# Reading a nanobody interface around H228

H228 is the most distinctive residue of this site. It is a histidine on a loop of the target, with a ring that can stack, a polar edge that can hydrogen-bond, and neighbors, A226 and A227, that are small and plain. Beside the loop runs a helix whose exposed face begins with small residues (A232, A233, Q236, A237) and continues into charged ones (E240, E241, R243). A binder here has to satisfy an aromatic polar residue, a smooth greasy strip and a charged end all at once.

The target is an AAA domain-containing protein from Gammaproteobacteria, and the sequence may be one domain of it. The binder is a nanobody of 120 residues, numbered straight along the chain. Structures and outcomes alike are computed: each verdict is a prediction model's opinion of the interface, and none was measured in a laboratory.

Target sequence: MHTLAFYNLKGGVGKTAAAVNLAWCAAQDGLTTCLWDLDPQGAASWYLRDTTGLEVKAKKLLKGKNALENQVRATELPGLDLIPADTTYRHLDLLFEQSDKPREILAKLVSPLADRYHLLVLDCPPSFSRLSENVFALSDAVAVPLIPTPLSIRAFSQVSEFLQQKQLDRGQLFPFFSMVDKRRMLHRQWLEAPPAELPNLLSAYVPYASAVEQMGQHQSPVNQFAAHSPAAAAYQALWEELRVYLRLV

Starting nanobody: QVQLQESGGGLVQAGGSLRLSCAASGSIGRILSMGWYRQAPGKEREQVAGIFRGGNTIYADSVKGRFTISRDNDTVYLQMNSLKPEDTAVYYCAALVLYYGPRPTVYVYWGQGTQVTVSS

Structure prediction before any mutation:
């Protein structure tokens, strides 16, 4: 089982939309895929039509029983399953601090899923926390959506510094530009000549698009209602690039 | 460049049938999906049906049970049964094409459109 995480310190950068669309791209490629919505706000769960949350609270999941597997939901999308968001996820850091191995909790919880899934996708809340340490330790790749702005470069540098300080850097960070508007000169310039602060920047990017905004109304990936839109093409290109780094066939 | 050529449009009475076809040519890329769209006068273009490489299909609610999309290699078909005056529109073919390489790219291509007119 491979693990792909979506992470950023900033909200409103298209993180959850990318997570949902790429999880669906993987499922369409015949990979059995599970999306774990780790954000207590539950946007990914909403996009996949699940508002029920967990049957058990996050504390019980951390006990290392097969409880995580029991929280898996089938979606209406063949080959894509969901572990839904829950409001108790906002307390996870407190629970992680009580563990002898606070960085290895998620790895232990997800290990039984390896028999069922080719790919686990994590949609992560925007914070520096024990949860994010677990995500960085577990994930084979961490996709980082960035709006092409100087503040986004600063935020990415903070993430990179955090990984170095925690000794978690394995070269797993893959930034990509999101909400790209080619009418803006800075966006065009950085697509052609990426900043040196963004090593491993993906060549695929996601345009600013109304179809992405409409995902909340349709409660589905973009290609289910706008299959031949620029956004659908962009998510497909992003998946094709990431699957190479994940060594998925 | 991929070129999409639609055919099979025309005038038909309400309750009748038409079969649209769209052939994709000139592609060295992989066609990931093909679909049909329509635009009536004064309306926005809307998705009618789509078919993905894996065989999955999608339909607009207004055509479910009456229209059937199918694909044979690089040709997509739309079988249109029980036609209504509301189905009158220009019908467009679209394709999503992947080009492999060190920087994989995905493009959307459009046909020129074919008129479908359903008389009452």
């Amino acid at each position: 089982m491979h693990t792909l995480a979506f992470y950023n310190l900033k909200g409103g950068v298209g993180k959850t939309a990318a997570a949902v669309n790429l999880a669906w791209c993987a499922a369409q490629d015949g990979l059995t895929t599970c999306l774990w919505d780790l954000d207590p706000q539950g946007a990914a769960s909403w996009y996949l039509r699940d508002t029920t949350g967990l049957e058990v609270k996050a504390k019980k999941l951390l006990k290392g029983k097969n409880a995580l597997e029991n929280q898996v939901r089938a979606t209406e999308l063949p080959g894509l399953d969901l572990i839904p968001a829950d409001t108790t996820y906002r307390h996870l850091d407190l629970l992680f601090e009580q563990s002898d191995k606070p960085r290895e909790i998620l790895a232990k919880l997800v290990s039984p899923l390896a028999d069922r899934y080719h790919l686990l996708v994590l949609d992560c809340p925007p914070s520096f926390s024990r949860l994010s340490e677990n995500v960085f330790a577990l994930s084979d790749a961490v996709a980082v959506p960035l709006i092409p702005t100087p503040l986004s470069i600063r935020a990415f540098s903070q993430v990179s510094e955090f990984l170095q300080q925690k000794q978690l850097d394995r070269g797993q960070l893959f930034p990509f530009f999101s909400m790209v508007d080619k009418r803006r000169m800075l966006h065009r310039q950085w697509l052609e000549a990426p900043p040196a602060e963004l090593p491993n920047l993906l060549s695929a990017y996601v345009p600013y698009a109304s179809a992405v905004e409409q995902m909340g109304q349709h409660q589905s990936p973009v290609n289910q209602f706008a299959a031949h839109s620029p956004a659908a093409a962009a998510y497909q290109a992003l998946w094709e690039e990431l699957r190479v780094y994940l060594r998925l066939v | 460049q991929v070129q999409l050529q639609e055919s099979g449009g025309g005038l038909v009475q309400a309750g009748g049938s038409l079969r649209l076809s769209c052939a994709a040519s000139g592609s060295i890329g992989r066609i990931l999906s093909m679909g049909w769209y329509r635009q009536a006068p004064g309306k926005e273009r809307e998705q009618v049906a789509g078919i993905f490489r894996g065989g999955n299909t999608i339909y607009a609610d207004s055509v479910k049970g009456r229209f059937t999309i199918s694909r044979d290699n690089d040709t997509v078909y739309l079988q249109m049964n029980s036609l209504k005056p509301e189905d009158t529109a220009v019908y467009y073919c679209a394709a999503l094409v992947l080009y492999y390489g060190p920087r994989p790219t995905v493009y959307v291509y459009w046909g020129q459109g074919t008129q479908v007119t359903v008389s009452s």

## The starting contacts

In the starting model, the binder's S33 and Y37 hydrogen-bond to the target's H228, and Y37 also bonds to that residue's backbone. Y37, A94 and V108 pack against H228, while Q47 bonds to the backbone of A227. CDR3 covers the helix: L96 rests on A233, V106 on A233, Q236 and A237, L98 on E240, and P104 on E240 and E241. R103 lies against S203. From CDR1, L32 meets Q236; from CDR2, F52 meets N223 and A227, and I58 meets Q224.

Each step below edits the parent, meaning the best design so far. An edit is carried forward only if the new design scores above it.

## CDR3 over the alanine strip and H228

The first step was V106I. V106 sat in CDR3 against the target's A233, Q236 and A237, and the edit added one carbon to a side chain that stayed hydrophobic. The design scored far below the parent, which was kept. The model no longer placed the binder with confidence, so there were no new contacts to read. A likely reason is size: the space over these small residues may not have had room for the extra carbon.

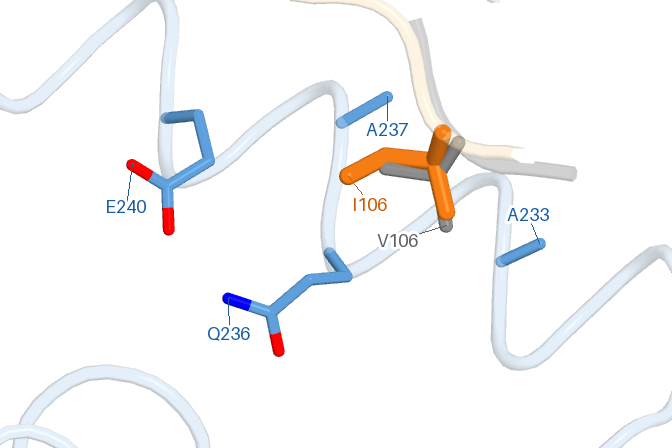
V106I in close-up, with the old side chain in gray, the new one in orange and the target's A233, Q236, A237 and E240 in blue. Each close-up shows one of several predicted models, with close polar atoms joined by dashes; the text counts only contacts that most of the models share.

The second step combined three edits: G35V, I58A and V106F. In the parent, G35 of CDR1 lightly touched H228, I58 of CDR2 packed on Q224, and V106 held its place on the helix. Predicted binding was greatly reduced, and the parent stood. Again the binder had no dependable placement. Two of the edits added bulk and one removed it, so any of them could have done the harm, and the result cannot be divided among them.

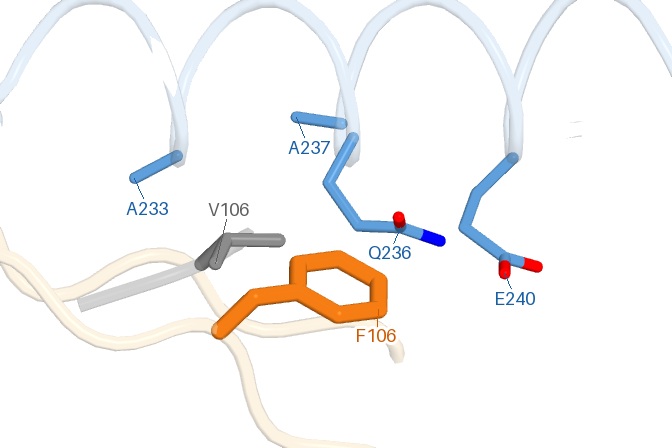
V106F in close-up, beside the target's A233, Q236, A237 and E240.

Next came V108S. V108, late in CDR3, packed on H228, and the edit exchanged a hydrophobic side chain for a small polar one. This is expected to reduce affinity strongly, and the parent was retained. No trustworthy contacts remained to compare. The probable cause is the loss of hydrophobic surface against the histidine, which a serine cannot supply.

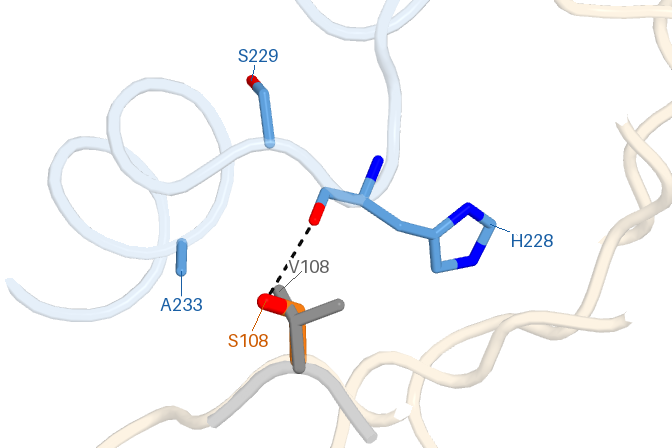
V108S in close-up, beside the target's H228, S229 and A233.

The fourth step returned to position 106 with V106S, so the side chain over A233, Q236 and A237 became smaller and polar. The score fell far below the parent's, and the edit was dropped. The predicted pose was too uncertain to show what S106 touched. Serine offers less hydrophobic surface than valine, which may be why it did not serve beside the alanines.

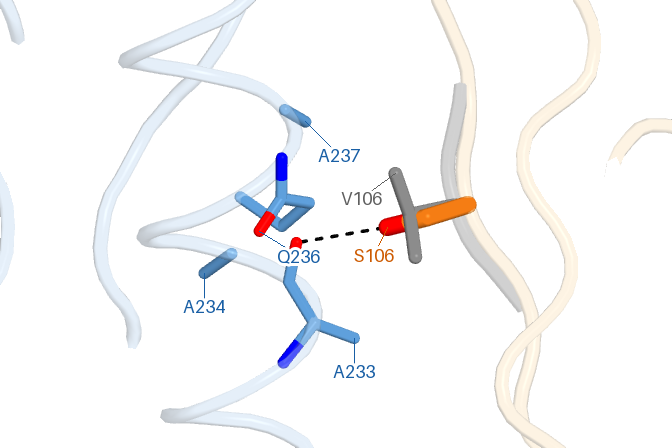
V106S in close-up, beside the target's A233, A234, Q236 and A237.

The fifth step changed three CDR3 residues together: A94M, L96I and L98F. A94 had packed on H228, L96 on A233 and L98 on E240. The combination came out far below the parent, which remained in place. No confident arrangement emerged. All three replacements were hydrophobic, so greasiness alone was evidently not enough; the changes in size and shape are the likelier trouble, though which one mattered is unknown.

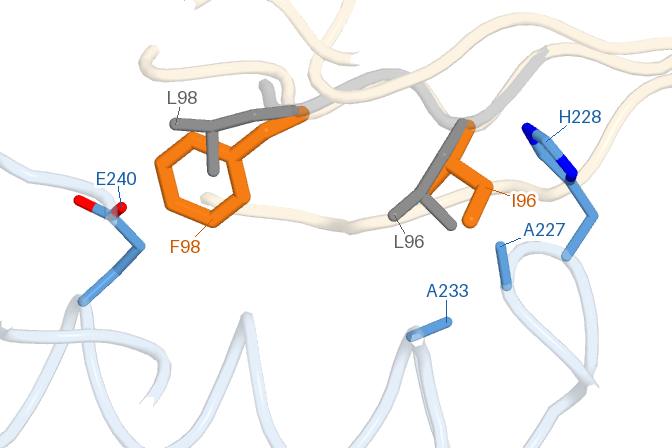
L96I and L98F laid onto the earlier design's pose, beside the target's A227, H228, A233 and E240.

## The CDR3 tip near S203 and E241

The sixth step was R103L. R103 packed on the target's S203, and the edit replaced a long, positively charged side chain with a neutral hydrophobic one. Here the design scored above the parent, so R103L was carried forward. The new contacts do not explain the gain. L103 only lightly touched S203 and E241, and elsewhere the binder's R30 now lay near the target's R243, a pairing of like charges that should not help by itself.

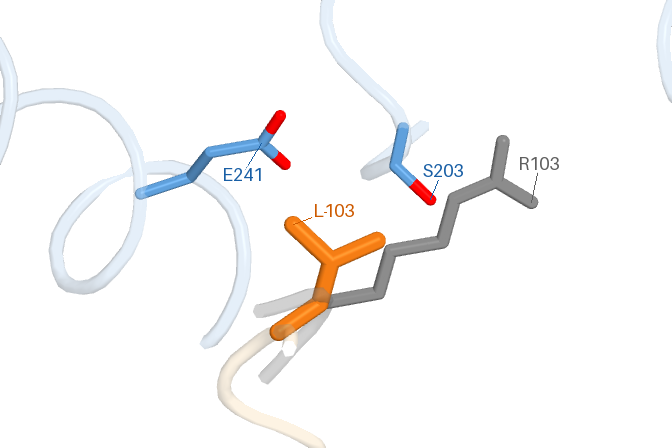
R103L in close-up, beside the target's S203 and E241.

## Back to the helix, and the floor of CDR1

With L103 in the parent, the seventh step tried V106A, trimming the side chain that packed on A233, Q236 and A237. Predicted binding was much reduced, and V106 stayed. This time the contacts could be read: A106 still packed on A233 but had lost Q236 and A237. The shorter side chain probably reached too little of the helix.

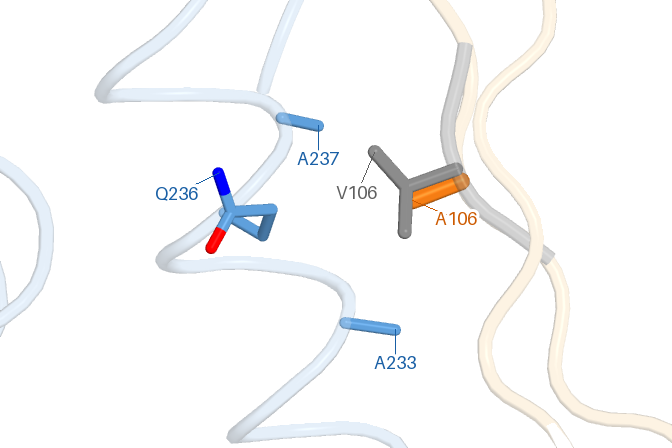
V106A in close-up, beside the target's A233, Q236 and A237.

The eighth step was G35K. G35, in CDR1, made only slight contact with H228, and the edit gave it a long, positively charged side chain. The outcome was far below the parent, so glycine was kept. The model lost confidence in the binder's position. Bulk, charge or both may be to blame at a place where the parent has no side chain at all.

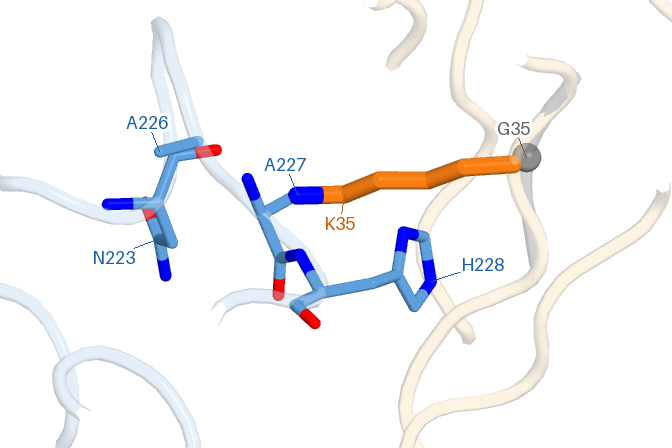
G35K laid onto the earlier design's pose, beside the target's N223, A226, A227 and H228.

## CDR2 against Q28 and N223

The ninth step joined R30K, F52K and L98Q. In the current parent, R30 of CDR1 lay near the like-charged R243, F52 of CDR2 packed on Q28 and N223, and L98 of CDR3 packed on E240. Together the edits are expected to reduce affinity greatly, and none was kept. There was no settled interface to inspect. R30K left the charge unchanged, while the other two edits gave up hydrophobic surface, a plausible but unproven source of the loss.

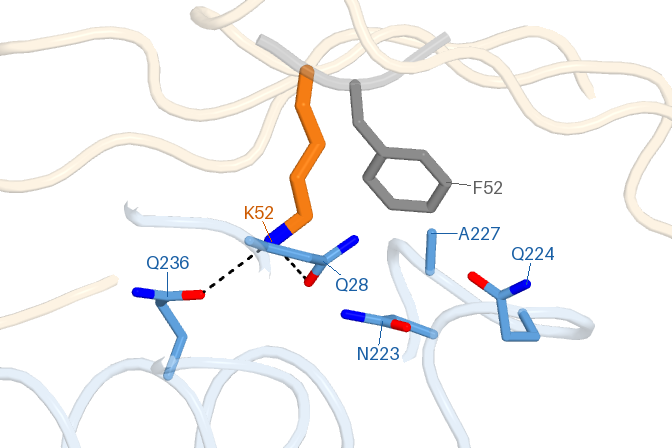
F52K in close-up, beside the target's Q28, N223, Q224, A227 and Q236.

The tenth step, F52T, tested position 52 alone, replacing the aromatic ring over Q28 and N223 with a small, partly polar side chain. It scored far below the parent, and F52 remained. Contacts could not be assigned with confidence. Since this was the only edit, the loss belongs to it, and the missing size and aromatic surface are the likely reason.

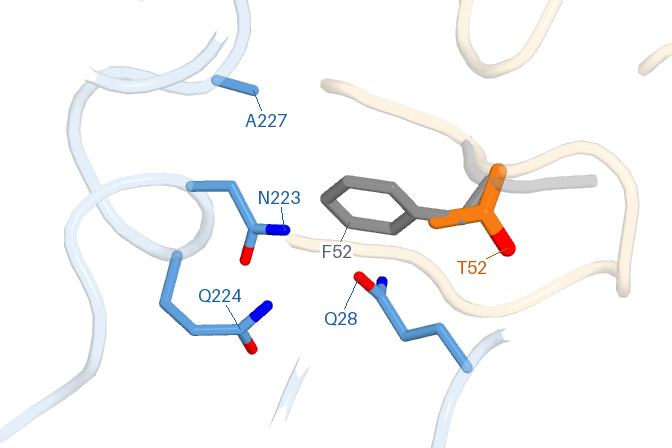
F52T laid onto the earlier design's pose, beside the target's Q28, N223, Q224 and A227.

## Between H228 and E240

The eleventh step combined M34Q, A95N and Y100H. All three residues had made only light contacts: M34 of CDR1 and A95 of CDR3 with H228, and Y100 of CDR3 with E240. Even so, predicted binding dropped far below the parent's, and the parent was unchanged. No reliable pose was found. Each edit brought in a more polar side chain, which may have suited these positions poorly, but their effects cannot be separated.

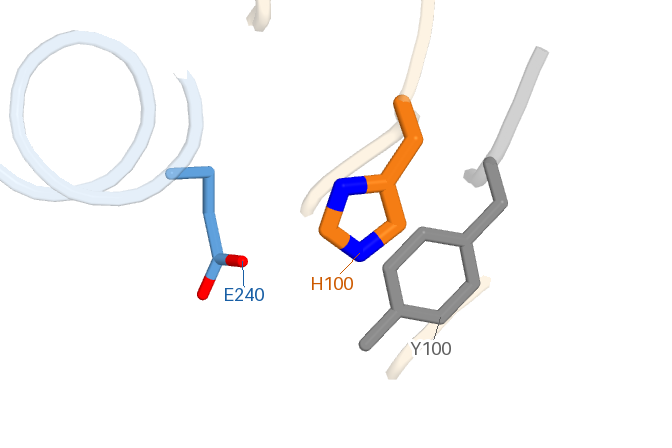
Y100H laid onto the earlier design's pose, beside the target's E240.

The twelfth step was A94Y. A94 packed its small side chain on H228, and the edit put a large aromatic one there. The design fell far short of the parent and was set aside. The binder's placement became uncertain. Tyrosine can pair well with histidine in general, so the likely objection is its size at this spot.

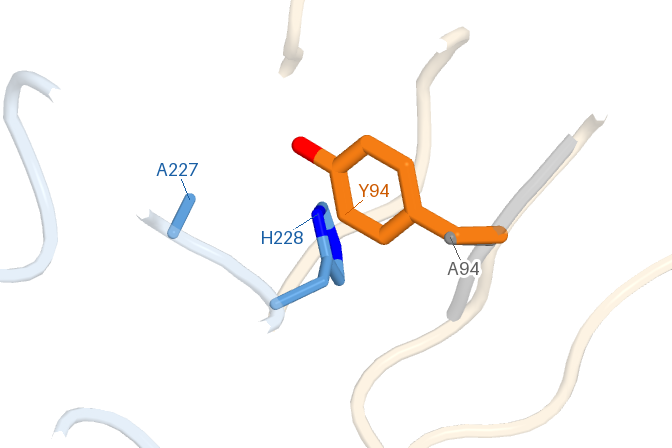
A94Y laid onto the earlier design's pose, beside the target's A227 and H228.

The thirteenth step, L98N, replaced the leucine that packed on E240 with a shorter, polar residue. The result scored far below the parent, which kept L98. Nothing definite could be said of N98's contacts. Although E240 is charged, the binder seems to need hydrophobic bulk here more than polarity.

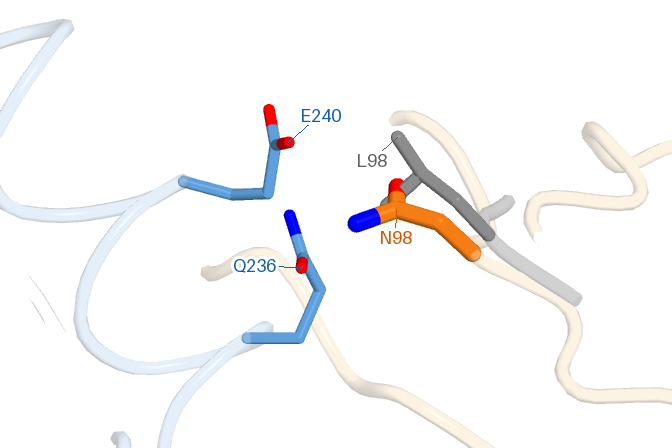
L98N laid onto the earlier design's pose, beside the target's Q236 and E240.

## Position 96 and the histidine loop

The fourteenth step was L96M. L96 packed on A233, and the edit kept a hydrophobic side chain but made it longer and unbranched. It scored above the parent and was carried forward alongside L103. M96 packed on A232, A233 and Q236, and the binder's framework residue W110 now packed on H228. The longer side chain probably helped by covering more of the helix.

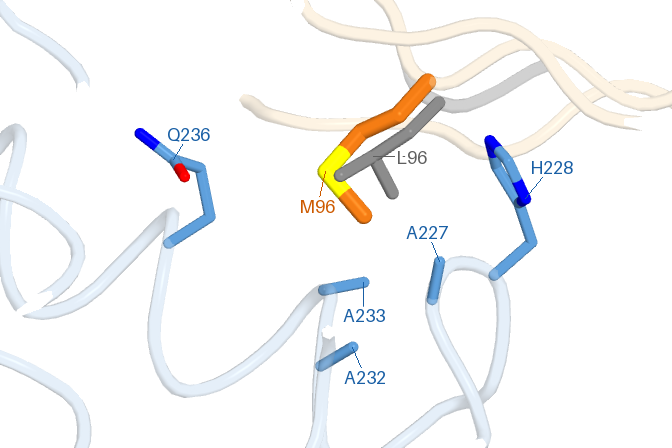
L96M in close-up, beside the target's A227, H228, A232, A233 and Q236.

The fifteenth step went back to the glycine beside H228 with G35S, a small polar addition. Predicted binding was far weaker than the parent's, and G35 was kept. The pose could not be trusted. Serine is much smaller than lysine and carries no charge, so even modest bulk may be too much here.

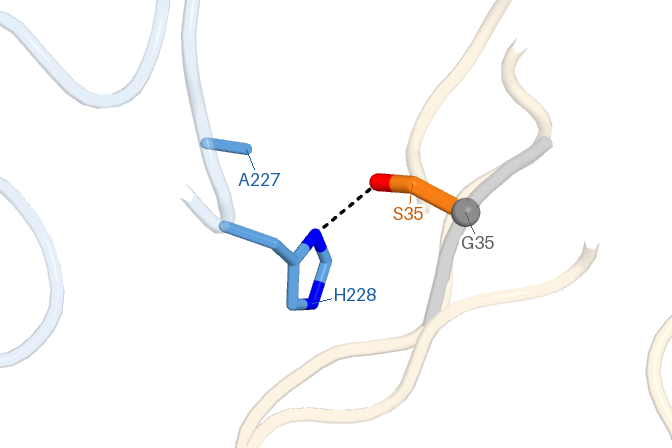
G35S in close-up, beside the target's A227 and H228.

## The outer contacts of CDR2 and CDR3

The sixteenth step brought together N56S, A95Y and L103V. N56 of CDR2 lightly touched W24 and Q28, A95 lightly touched H228, and L103 lightly touched S203 and E241. The design scored above the parent, and all three edits were kept. S56 held no lasting contact with the target, and Y95 still met H228 only lightly. V103, however, packed on E241, and M96 now reached H228 as well. These firmer contacts may account for the gain, but the three edits were never separated.

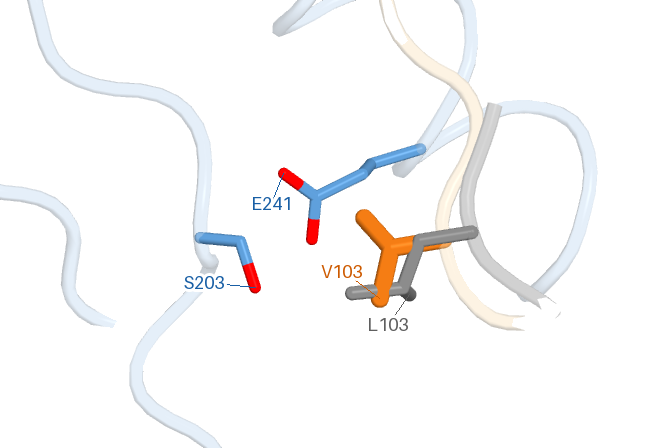
L103V in close-up, beside the target's S203 and E241.

## The final interface

The last parent is the overall best, with a score far above that of the starting design. It differs from the start by N56S, A95Y, L96M and R103V, and its modelled interface is confident.

Final nanobody: QVQLQESGGGLVQAGGSLRLSCAASGSIGRILSMGWYRQAPGKEREQVAGIFRGGSTIYADSVKGRFTISRDNDTVYLQMNSLKPEDTAVYYCAYMVLYYGPVPTVYVYWGQGTQVTVSS

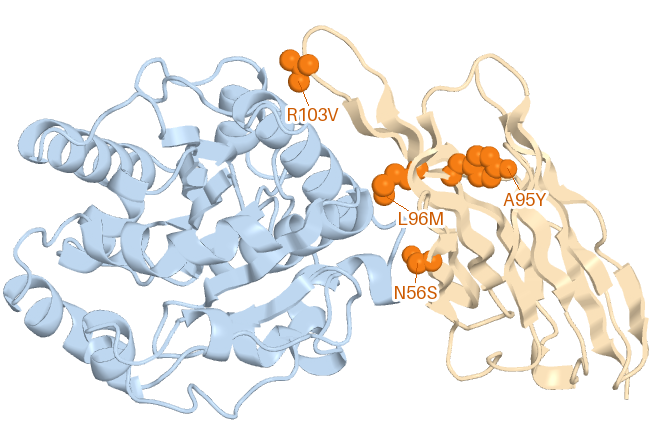
The whole final complex, with the target in pale blue, the binder in pale orange and the side chains that differ from the start as orange spheres.

## What this target wants from a binder

The predictions favor a closely sized hydrophobic surface over the helix. Position 106 is the clearest case: valine was preferred to isoleucine, serine and alanine, each tried alone, and phenylalanine failed in a combination. Position 96 favored methionine, long and hydrophobic, over leucine. Position 98 should stay leucine, since asparagine alone was far worse and neither phenylalanine nor glutamine fared well in company.

Around H228, the predictions favor V108 as a hydrophobic contact, A94 as a small one and G35 with no side chain at all. S33, Y37 and Q47 supply the polar bonds to the loop; they were never edited, so keeping them is prudent rather than proven. In CDR2, F52 appears to need its aromatic bulk.

At position 103, a neutral hydrophobic residue is favored over arginine. Leucine helped by itself; valine arrived with other edits, so its advantage over leucine is uncertain. The same doubt covers S56 and Y95, as well as the losses that included changes at 30, 34, 58 and 100. R30 still sits near the like-charged R243, and no neutral residue was tried there.

What to avoid, then, is polar replacement of the hydrophobic contacts at 52, 98, 106 and 108, and added bulk at 35 and 94. Light contact is no license to edit freely: G35 barely met the target, yet every change there accompanied a large predicted loss.